The target is GTP cyclohydrolase I from Myxococcia, or possibly one domain of it.

Target sequence: MARKTSARRVSKSEQQRSVTAAGQPSLPAMERAVASFLTAAGLDPSAHRELSETPALVAAAWAEEFLDGYRRDPRRILEERIDVGEPRLDEMVTLTGLEFQSVCPHHLLPYGGVAQLAYLPGRYVAGFGQIVGVLDCLSHRLVLQEDLAKQVARALQEGLEARGVAVRLEAQQSCMALRGGRQAHARVVTEAFAGTEAQQREIRARFAGAVGSR

Starting minibinder sequence: MRRFLVRGEVSSPRGDFEVLIPLRAEDDASDADVEADGEAKMRLHEYGSADLPDETVRITVEDA

Predicted complex (target, then binder):
């Protein structure tokens, strides 16, 4: 009788360690690293017009856009929150149709798609631009999709003292599209919730009803 | 109780998205009062839109 070992050990790097910044990026150093990578891969950048600028373009895109979230702090994004006193929340606020792009730390491959963010306001609310800014900040890092969802939920809950936060990310993973090609059209859905156990149960129930309206 | 959905269609330099706020109102509430309540709740979030200074929000209130 064959034994099925369905349990998988999750490495500490996948569960317990966020990829954090150690310093400021150096565009010249990144450019040299990319050129060295192409050469090590057996390519001759001087032989191909499309590769001659690639090291500079990669360095700029990565430092200034893909990873610029490491130079921002979601807590500071939410500092100018609006104190509405003690509103009793029967009204869940849902942002839907948000687009996001991020980069997986395993192969440095992109993933992206759409997000839904919902919260039950406690004492504080924030502007829509601040809420979208938290998603943008945390997305512009090396982060797994499931960890991104958790980080956004936590940042909103803590920054707004919300009485529950729900996050849903639906994305296409480039590794599924590129490596083997067998699941090229698959979408990965991750959800995360933040708050006390009671708050999470409440918003989870309300959020499940709202997801059908996407 | 009557159920409504406040929908904010947000157009901004960072992209377009929607904001949804469900509301409840007494059966005898006027349509004007429900619309005013929904717009007020939506516009609370416009104060923080300083990071999106060209943001435009079109608000509608619908029966749910």
């Amino acid at each position: 009788m064959a034994r099925k070992t369905s349990a998988r050990r999750v490495s500490k790097s996948e569960q317990q360690r966020s990829v954090t910044a150690a310093g400021q990026p150096s565009l010249p150093a990144m450019e040299r690293a990319v050129a060295s990578f192409l050469t090590a891969a057996g390519l001759d950048p001087s032989a191909h017009r499309e590769l001659s600028e690639t090291p500079a373009l990669v360095a700029a895109a990565w430092a200034e856009e893909f990873l610029d979230g490491y130079r921002r702090d979601p807590r500071r994004i939410l500092e100018e929150r609006i104190d509405v006193g003690e509103p009793r929340l029967d009204e869940m606020v849902t942002l839907t149709g948000l687009e996001f792009q991020s980069v997986c730390p395993h192969h440095l491959l992109p993933y992206g798609g759409v997000a839904q963010l919902a919260y039950l306001p406690g004492r504080y609310v924030a502007g829509f631009g601040q809420i979208v800014g938290v998603l943008d900040c945390l997305s512009h890092r090396l982060v797994l999709q499931e960890d991104l969802a958790k980080q956004v939920a936590r940042a909103l809950q803590e920054g707004l003292e919300a009485r529950g936060v729900a996050v849903r990310l639906e994305a296409q993973q480039s590794c599924m599209a590129l490596r083997g090609g067998r699941q090229a059209h698959a979408r990965v859905v991750t959800e995360a919730f933040a708050g006390t156990e009671a708050q999470q149960r409440e918003i989870r129930a309300r959020f499940a009803g709202a997801v059908g309206s996407r | 109780m009557r159920r409504f959905l406040v929908r904010g269609e947000v157009s901004s330099p960072r992209g377009d998205f929607e904001v949804l706020i469900p509301l409840r109102a007494e059966d005898d509430a006027s349509d004007a009062d429900v619309e005013a309540d929904g717009e007020a709740k939506m516009r609370l979030h416009e104060y923080g839109s300083a990071d999106l200074p060209d943001e435009t929000v079109r608000i509608t209130v619908e029966d749910a």

Every structure and every effect on binding described here came from computation, not from experiment.

The first trial changed the binder's Leu20Gln and Gly48Thr. Leu20, in the second strand, made a backbone hydrogen bond with the target's Thr94 and packed against Thr96, while Gly48, in a loop, grazed Gly127 and Gln130. Relative to the starting design, predicted affinity was neither raised nor lowered, and neither change was kept. Gln20 lost the packing but retained the hydrogen bond, and Thr48 made no lasting contact. Position 20 probably contributed mainly through its backbone.

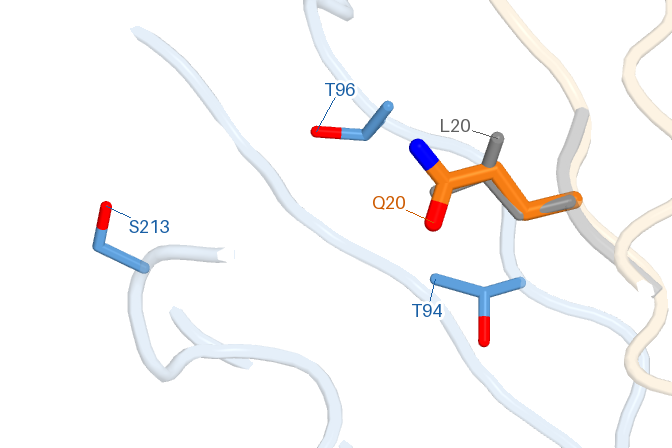
Leu20Gln beside the target's Thr94, Thr96 and Ser213, with the old side chain gray, the new one orange and target residues blue. Only one of the repeated predictions is pictured each time, with dashes for its possible hydrogen bonds; some don't hold up in repeat predictions, and the text doesn't count them.

The second trial paired Glu18Ala with Asp51Leu. The binder's Glu18 was hydrogen-bonded, backbone to backbone, to the target's Thr96, and Asp51, in a loop, had no regular partner. When these changes were introduced, predicted binding was greatly weakened, and both were dropped. The variant could not be placed reliably on the target, so no contacts explain the loss.

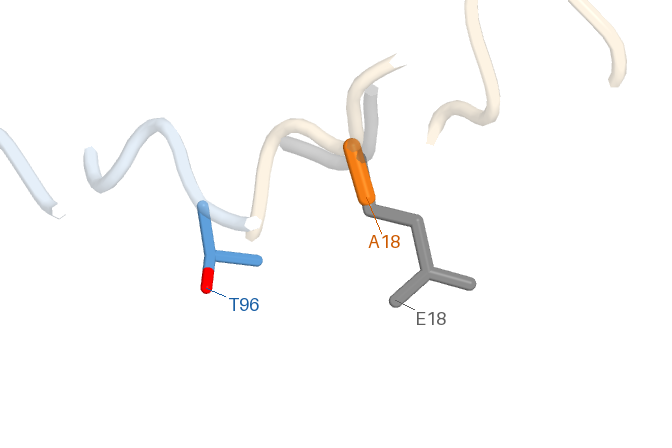
Glu18Ala beside the target's Thr96.

The third trial combined Tyr47Gly and Asp51Met in the same binder loop. Tyr47 had rested against the target's Ile82, while Asp51 had no stable contact. The variant's predicted affinity increased, making it the best design so far. Gly47 only brushed Ile82, but Met51 packed against the target's Gly129. A flexible, nonpolar side chain may suit the surface that a glycine leaves open, though removing the tyrosine could also have helped.

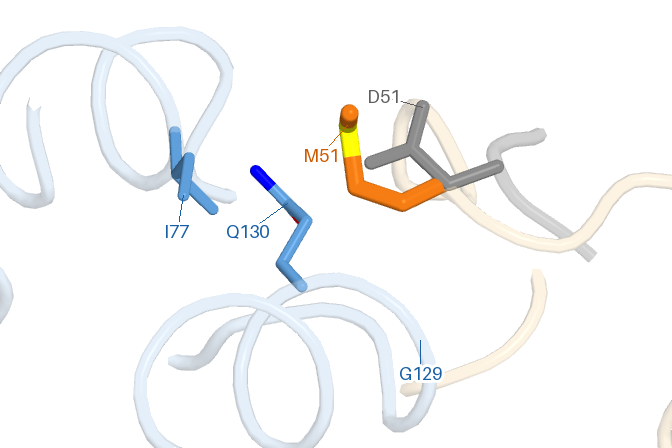
Asp51Met with the target's Ile77, Gly129 and Gln130.

The fourth trial added Glu46Arg and Gly48Asp. Glu46, at the end of the binder's helix, had no consistent target contact, and Gly48 lightly touched the target's Ile82. Relative to the best design so far, computed affinity was raised, and both changes were carried forward. Arg46 packed against the target's Phe128 and formed a backbone hydrogen bond with it, while Asp48 made no lasting contact. Arginine's long side chain can lie against an aromatic ring, which may explain the gain, although contacts also shifted elsewhere.

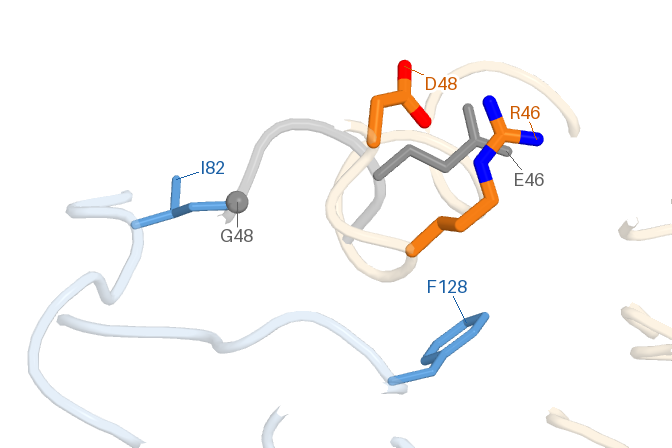
Glu46Arg and Gly48Asp with the target's Ile82 and Phe128.

The fifth trial tested Arg46Pro and Gly47Leu. Arg46 held the packing and hydrogen bond with the target's Phe128, and Gly47 skimmed Gly127. With these changes, modelled binding was weakened, and neither was retained. Pro46 packed against the target's Ile82 and Gly127, and Leu47 reached Phe128, but the hydrogen bond disappeared, as did the contact between the binder's Val10 and Phe128. Proline's restricted backbone or leucine's bulk may have distorted the end of the helix.

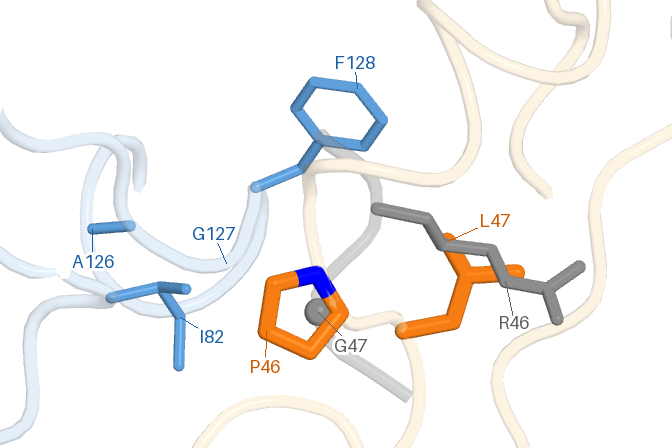
Arg46Pro and Gly47Leu with the target's Ile82, Ala126, Gly127 and Phe128.

The sixth trial introduced Arg14Trp and Val19Trp. Arg14, in a binder loop, hydrogen-bonded to the backbone of the target's Gly129, and Val19, in the second strand, sat against Phe128. The variant's predicted affinity decreased sharply, and it was discarded. No trustworthy bound arrangement emerged. Tryptophan may have been too large for the space valine filled, but the replacement of Arg14 could also have mattered.

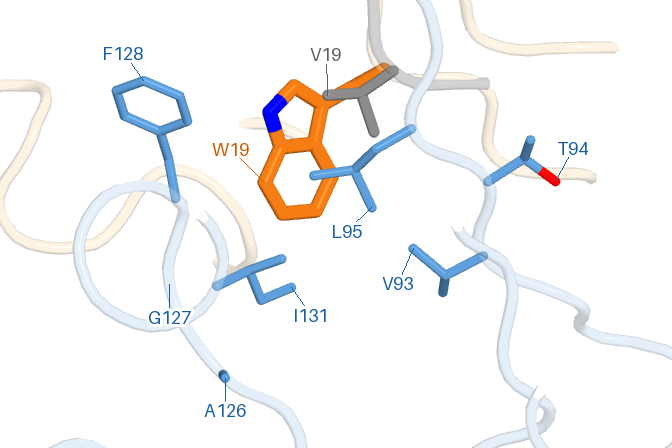
Val19Trp among target residues including Val93, Leu95, Phe128 and Ile131.

The seventh trial combined Glu18Arg, Val19Thr and His45Gly. Glu18 paired with the backbone of the target's Thr96, and Val19 touched Phe128. His45, on the binder's helix, packed against the target's Val93, Val125 and Phe128 and hydrogen-bonded to Glu91. Predicted affinity was lowered far below that of the best design so far, which stood. Again the binder's placement was uncertain. Removing the histidine ring and making position 19 more polar plausibly undermined the packing around Phe128.

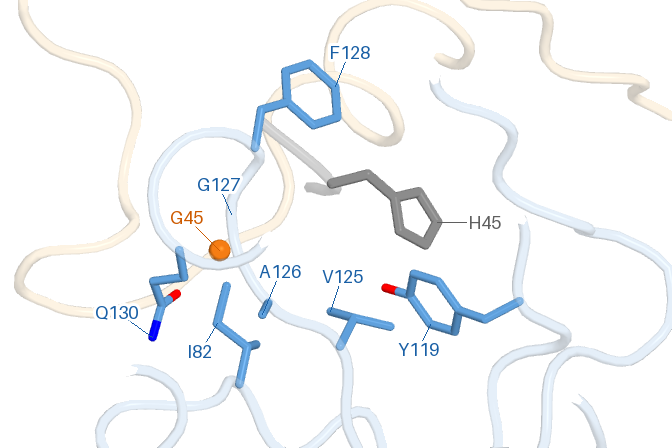
His45Gly laid onto the earlier design's pose, with target residues including Tyr119, Val125 and Phe128.

The eighth trial made Leu20Arg, Pro22Asp and His45Pro. Leu20 bonded to the backbone of the target's Thr94, Pro22 lay against Glu91 and Met92, and His45 contacted Glu91, Val93, Val125 and Phe128. When all three were introduced, computed binding was much weakened, and none was kept. Arg20 preserved its backbone bond and Asp22 gained one with Met92, but Pro45 merely grazed the target's Ile82 and Gly127. The binder's Val10 lost its packing on Phe128, and Arg46 its hydrogen bond. Proline may have disrupted the helix, with the lost packing at position 22 a possible further cost.

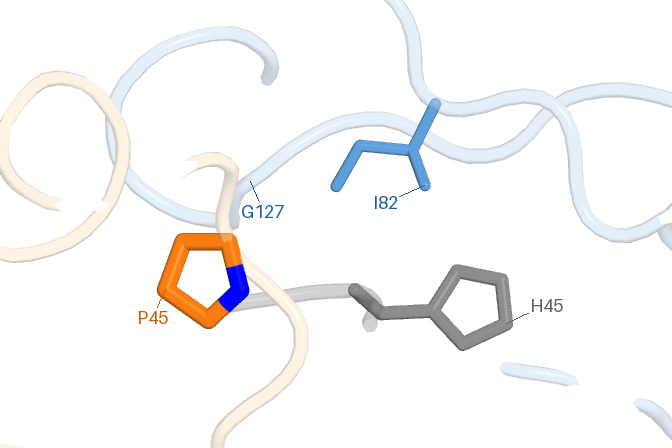
His45Pro with the target's Ile82 and Gly127, the old binder laid onto the new pose.

The ninth trial brought together Glu18Ala, Leu44Ile and Arg46Ala. Glu18 bonded to the backbone of the target's Thr96, Leu44 packed from the helix against Val84, and Arg46 engaged Phe128. The variant's modelled affinity decreased, so it was set aside. Ala18 retained its bond, showing that this pairing did not require glutamate. Ile44 made only glancing contacts, and Ala46 still touched Phe128 but lost the hydrogen bond. A looser fit along the helix was a likely cause.

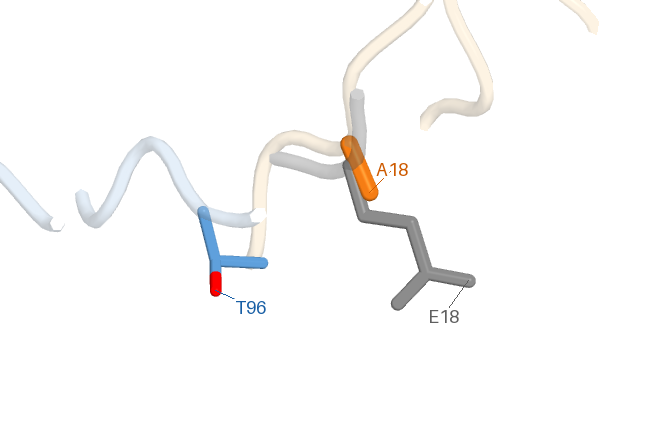
Glu18Ala next to the target's Thr96.

The tenth trial paired Val34Ile with Arg46Glu, restoring the original residue at 46. Val34, in the binder's helix, had no regular target contact, whereas Arg46 packed against and bonded to the target's Phe128. Relative to the best design so far, predicted affinity was lowered, and both changes were dropped. Neither Ile34 nor Glu46 kept up a contact with the target. This supported a role for arginine in the fourth trial's gain, although Val34Ile was not tested separately.

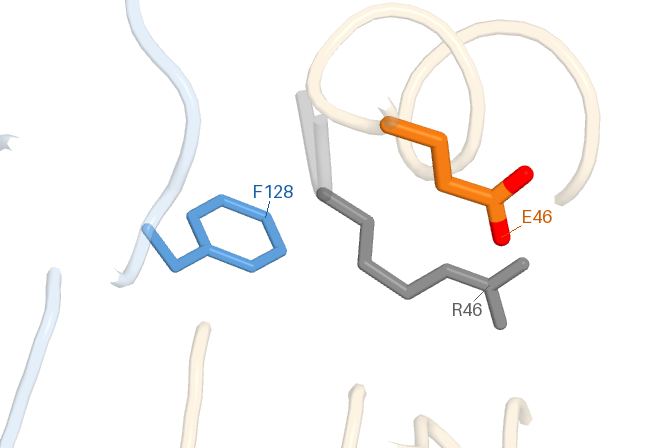
Arg46Glu beside the target's Phe128.

The eleventh trial changed neighbors in the binder's second strand, Ile21Arg and Pro22Thr. Both old residues packed against the target's Glu91, and Pro22 also against Met92. With these changes, predicted binding was severely weakened, and neither was adopted. Arg21 formed a salt bridge with Glu91 and touched Val93, but came close to the target's positively charged Arg88. Thr22 traded packing for a backbone bond with Met92. The binder's Lys41, Leu44 and His45 each lost an interaction, suggesting that charge repulsion and a displaced helix outweighed the new bonds.

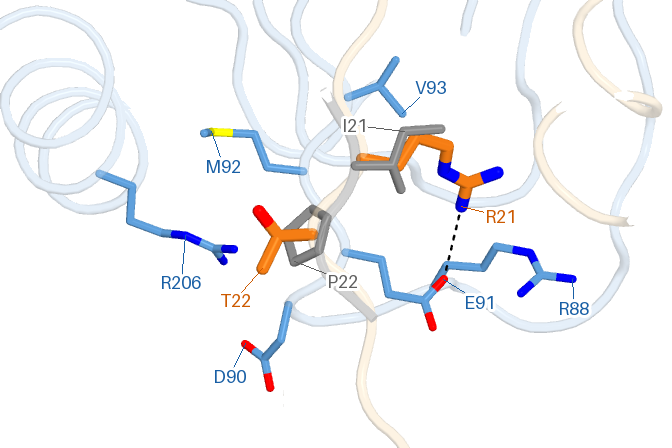
Ile21Arg and Pro22Thr with target residues including Arg88, Glu91, Met92 and Val93.

The twelfth trial introduced Ser11Thr in the binder's first strand, Glu39Val in its helix and Glu55Ile in a loop. None of the old residues touched the target consistently. The variant's computed affinity increased, and it became the best design so far. Thr11 and Val39 made no stable contacts, and Ile55 just reached the target's Phe128. Elsewhere, the binder's His45 gained a backbone hydrogen bond with Phe128, and Met51 packed against the target's Ile77. The effect may have been indirect, and no single change could be credited.

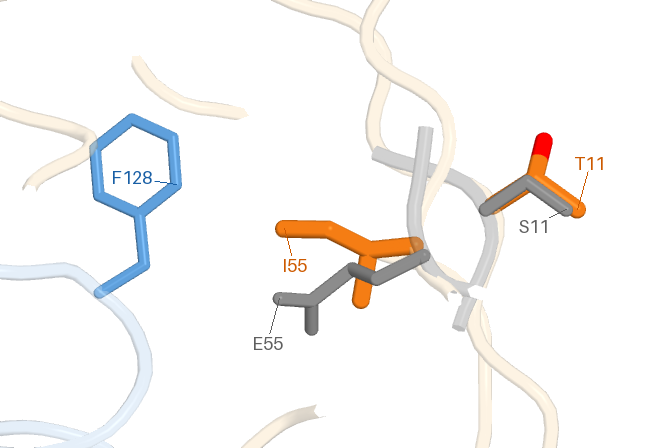
Glu55Ile and Ser11Thr with the target's Phe128.

The thirteenth trial tested Val10Asp and His45Gln. Val10, in the binder's first strand, packed against the target's Phe128, while His45 lay against Val93 and Val125 and bonded to the Phe128 backbone. Relative to the best design so far, predicted affinity was greatly lowered, and both changes were rejected. Asp10 lost contact with the target. Gln45 kept the backbone bond and touched Val125 and Phe128, but not Val93, and the binder's Met51 lost its packing. A charge beside the nonpolar patch was probably costly, and glutamine may have filled the histidine's space poorly.

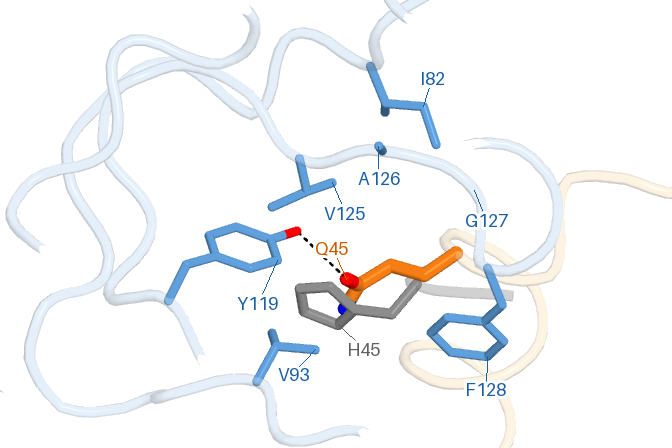
His45Gln among target residues including Val93, Tyr119, Val125 and Phe128.

The fourteenth trial combined Asp16Asn, Val19Thr and Leu52Thr. Asp16, in a binder loop, brushed the target's Gly97, Val19 touched Phe128, and Leu52 packed from another loop against Phe128 and Gly129. When these were introduced, modelled binding was weakened, and none was kept. Asn16 still brushed Gly97, Thr19 touched both Leu95 and Phe128, and Thr52 retained only Gly129. Threonine's hydroxyl probably suited these nonpolar surroundings less well, and at 52 it also had a shorter reach.

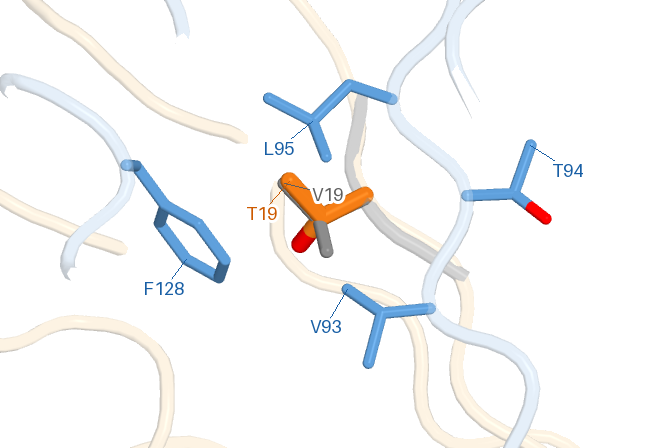
Val19Thr with the target's Val93, Thr94, Leu95 and Phe128.

The fifteenth trial made Val19Phe, Pro22Ser and Ala64Glu. Val19 rested on the target's Phe128 and Pro22 on Glu91 and Met92, while Ala64, at the binder's end, had no regular partner. The variant's predicted affinity decreased steeply, and it was discarded. Phe19 packed against the target's Val93, Leu95 and Phe128, but the binder's His45 lost Val93. Ser22 exchanged packing for a backbone bond with Met92, and Glu64 made no lasting contact. The larger ring may have crowded the interface, though losing the proline could equally have contributed.

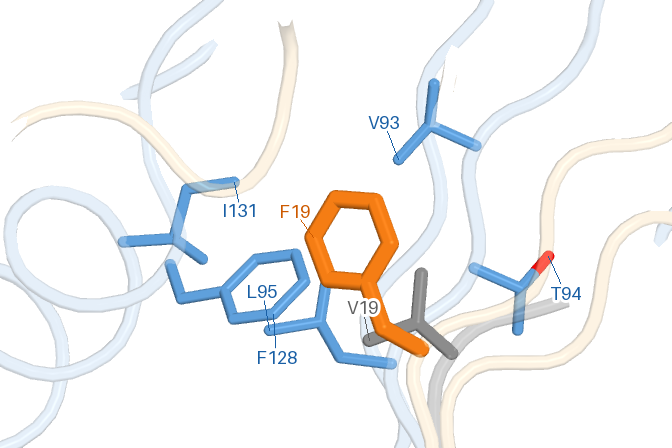
Val19Phe with the target's Val93, Thr94, Leu95, Phe128 and Ile131.

The best design overall came from the twelfth trial and carried Ser11Thr, Glu39Val, Glu46Arg, Tyr47Gly, Gly48Asp, Asp51Met and Glu55Ile. It was predicted to bind far better than the starting design, with a confidently modelled interface.

Final sequence: MRRFLVRGEVTSPRGDFEVLIPLRAEDDASDADVEADGVAKMRLHRGDSAMLPDITVRITVEDA

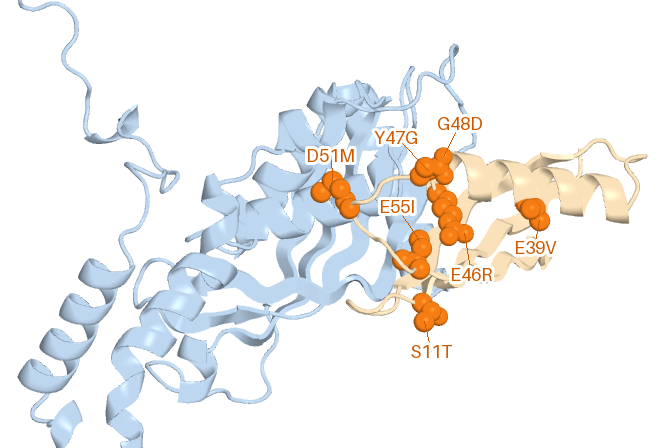
The final complex, with the target pale blue, the binder pale orange and side chains that differ from the start as orange spheres.

The predictions favor a binder that pairs a strand with the target's Thr94 and Thr96, through the backbone at positions 20 and 18, and encloses the target's Phe128. Nonpolar side chains at binder positions 10, 17, 19, 42 and 52 supply that enclosure, with compact valine favored at 19. At the end of the helix, the predictions favor histidine at 45, against the target's Val93 and Val125, and arginine at 46, against Phe128. Around the edges, the best design placed Leu44 against the target's Ile82 and Val84, Met51 against Ile77 and Gly129, and Pro22 against Glu91 and Met92. Its Arg14, Arg24 and Lys41 formed salt bridges with the target's Asp136, Asp90 and Glu91, respectively.

The predictions disfavor designs with aromatic bulk at 19, polar replacements at 10, 19 or 52, proline at 45 or 46, or arginine at 21 near the target's Arg88. They also disfavor giving up Pro22, even for an extra backbone hydrogen bond. Because every trial combined changes, these preferences for individual positions remain inferences.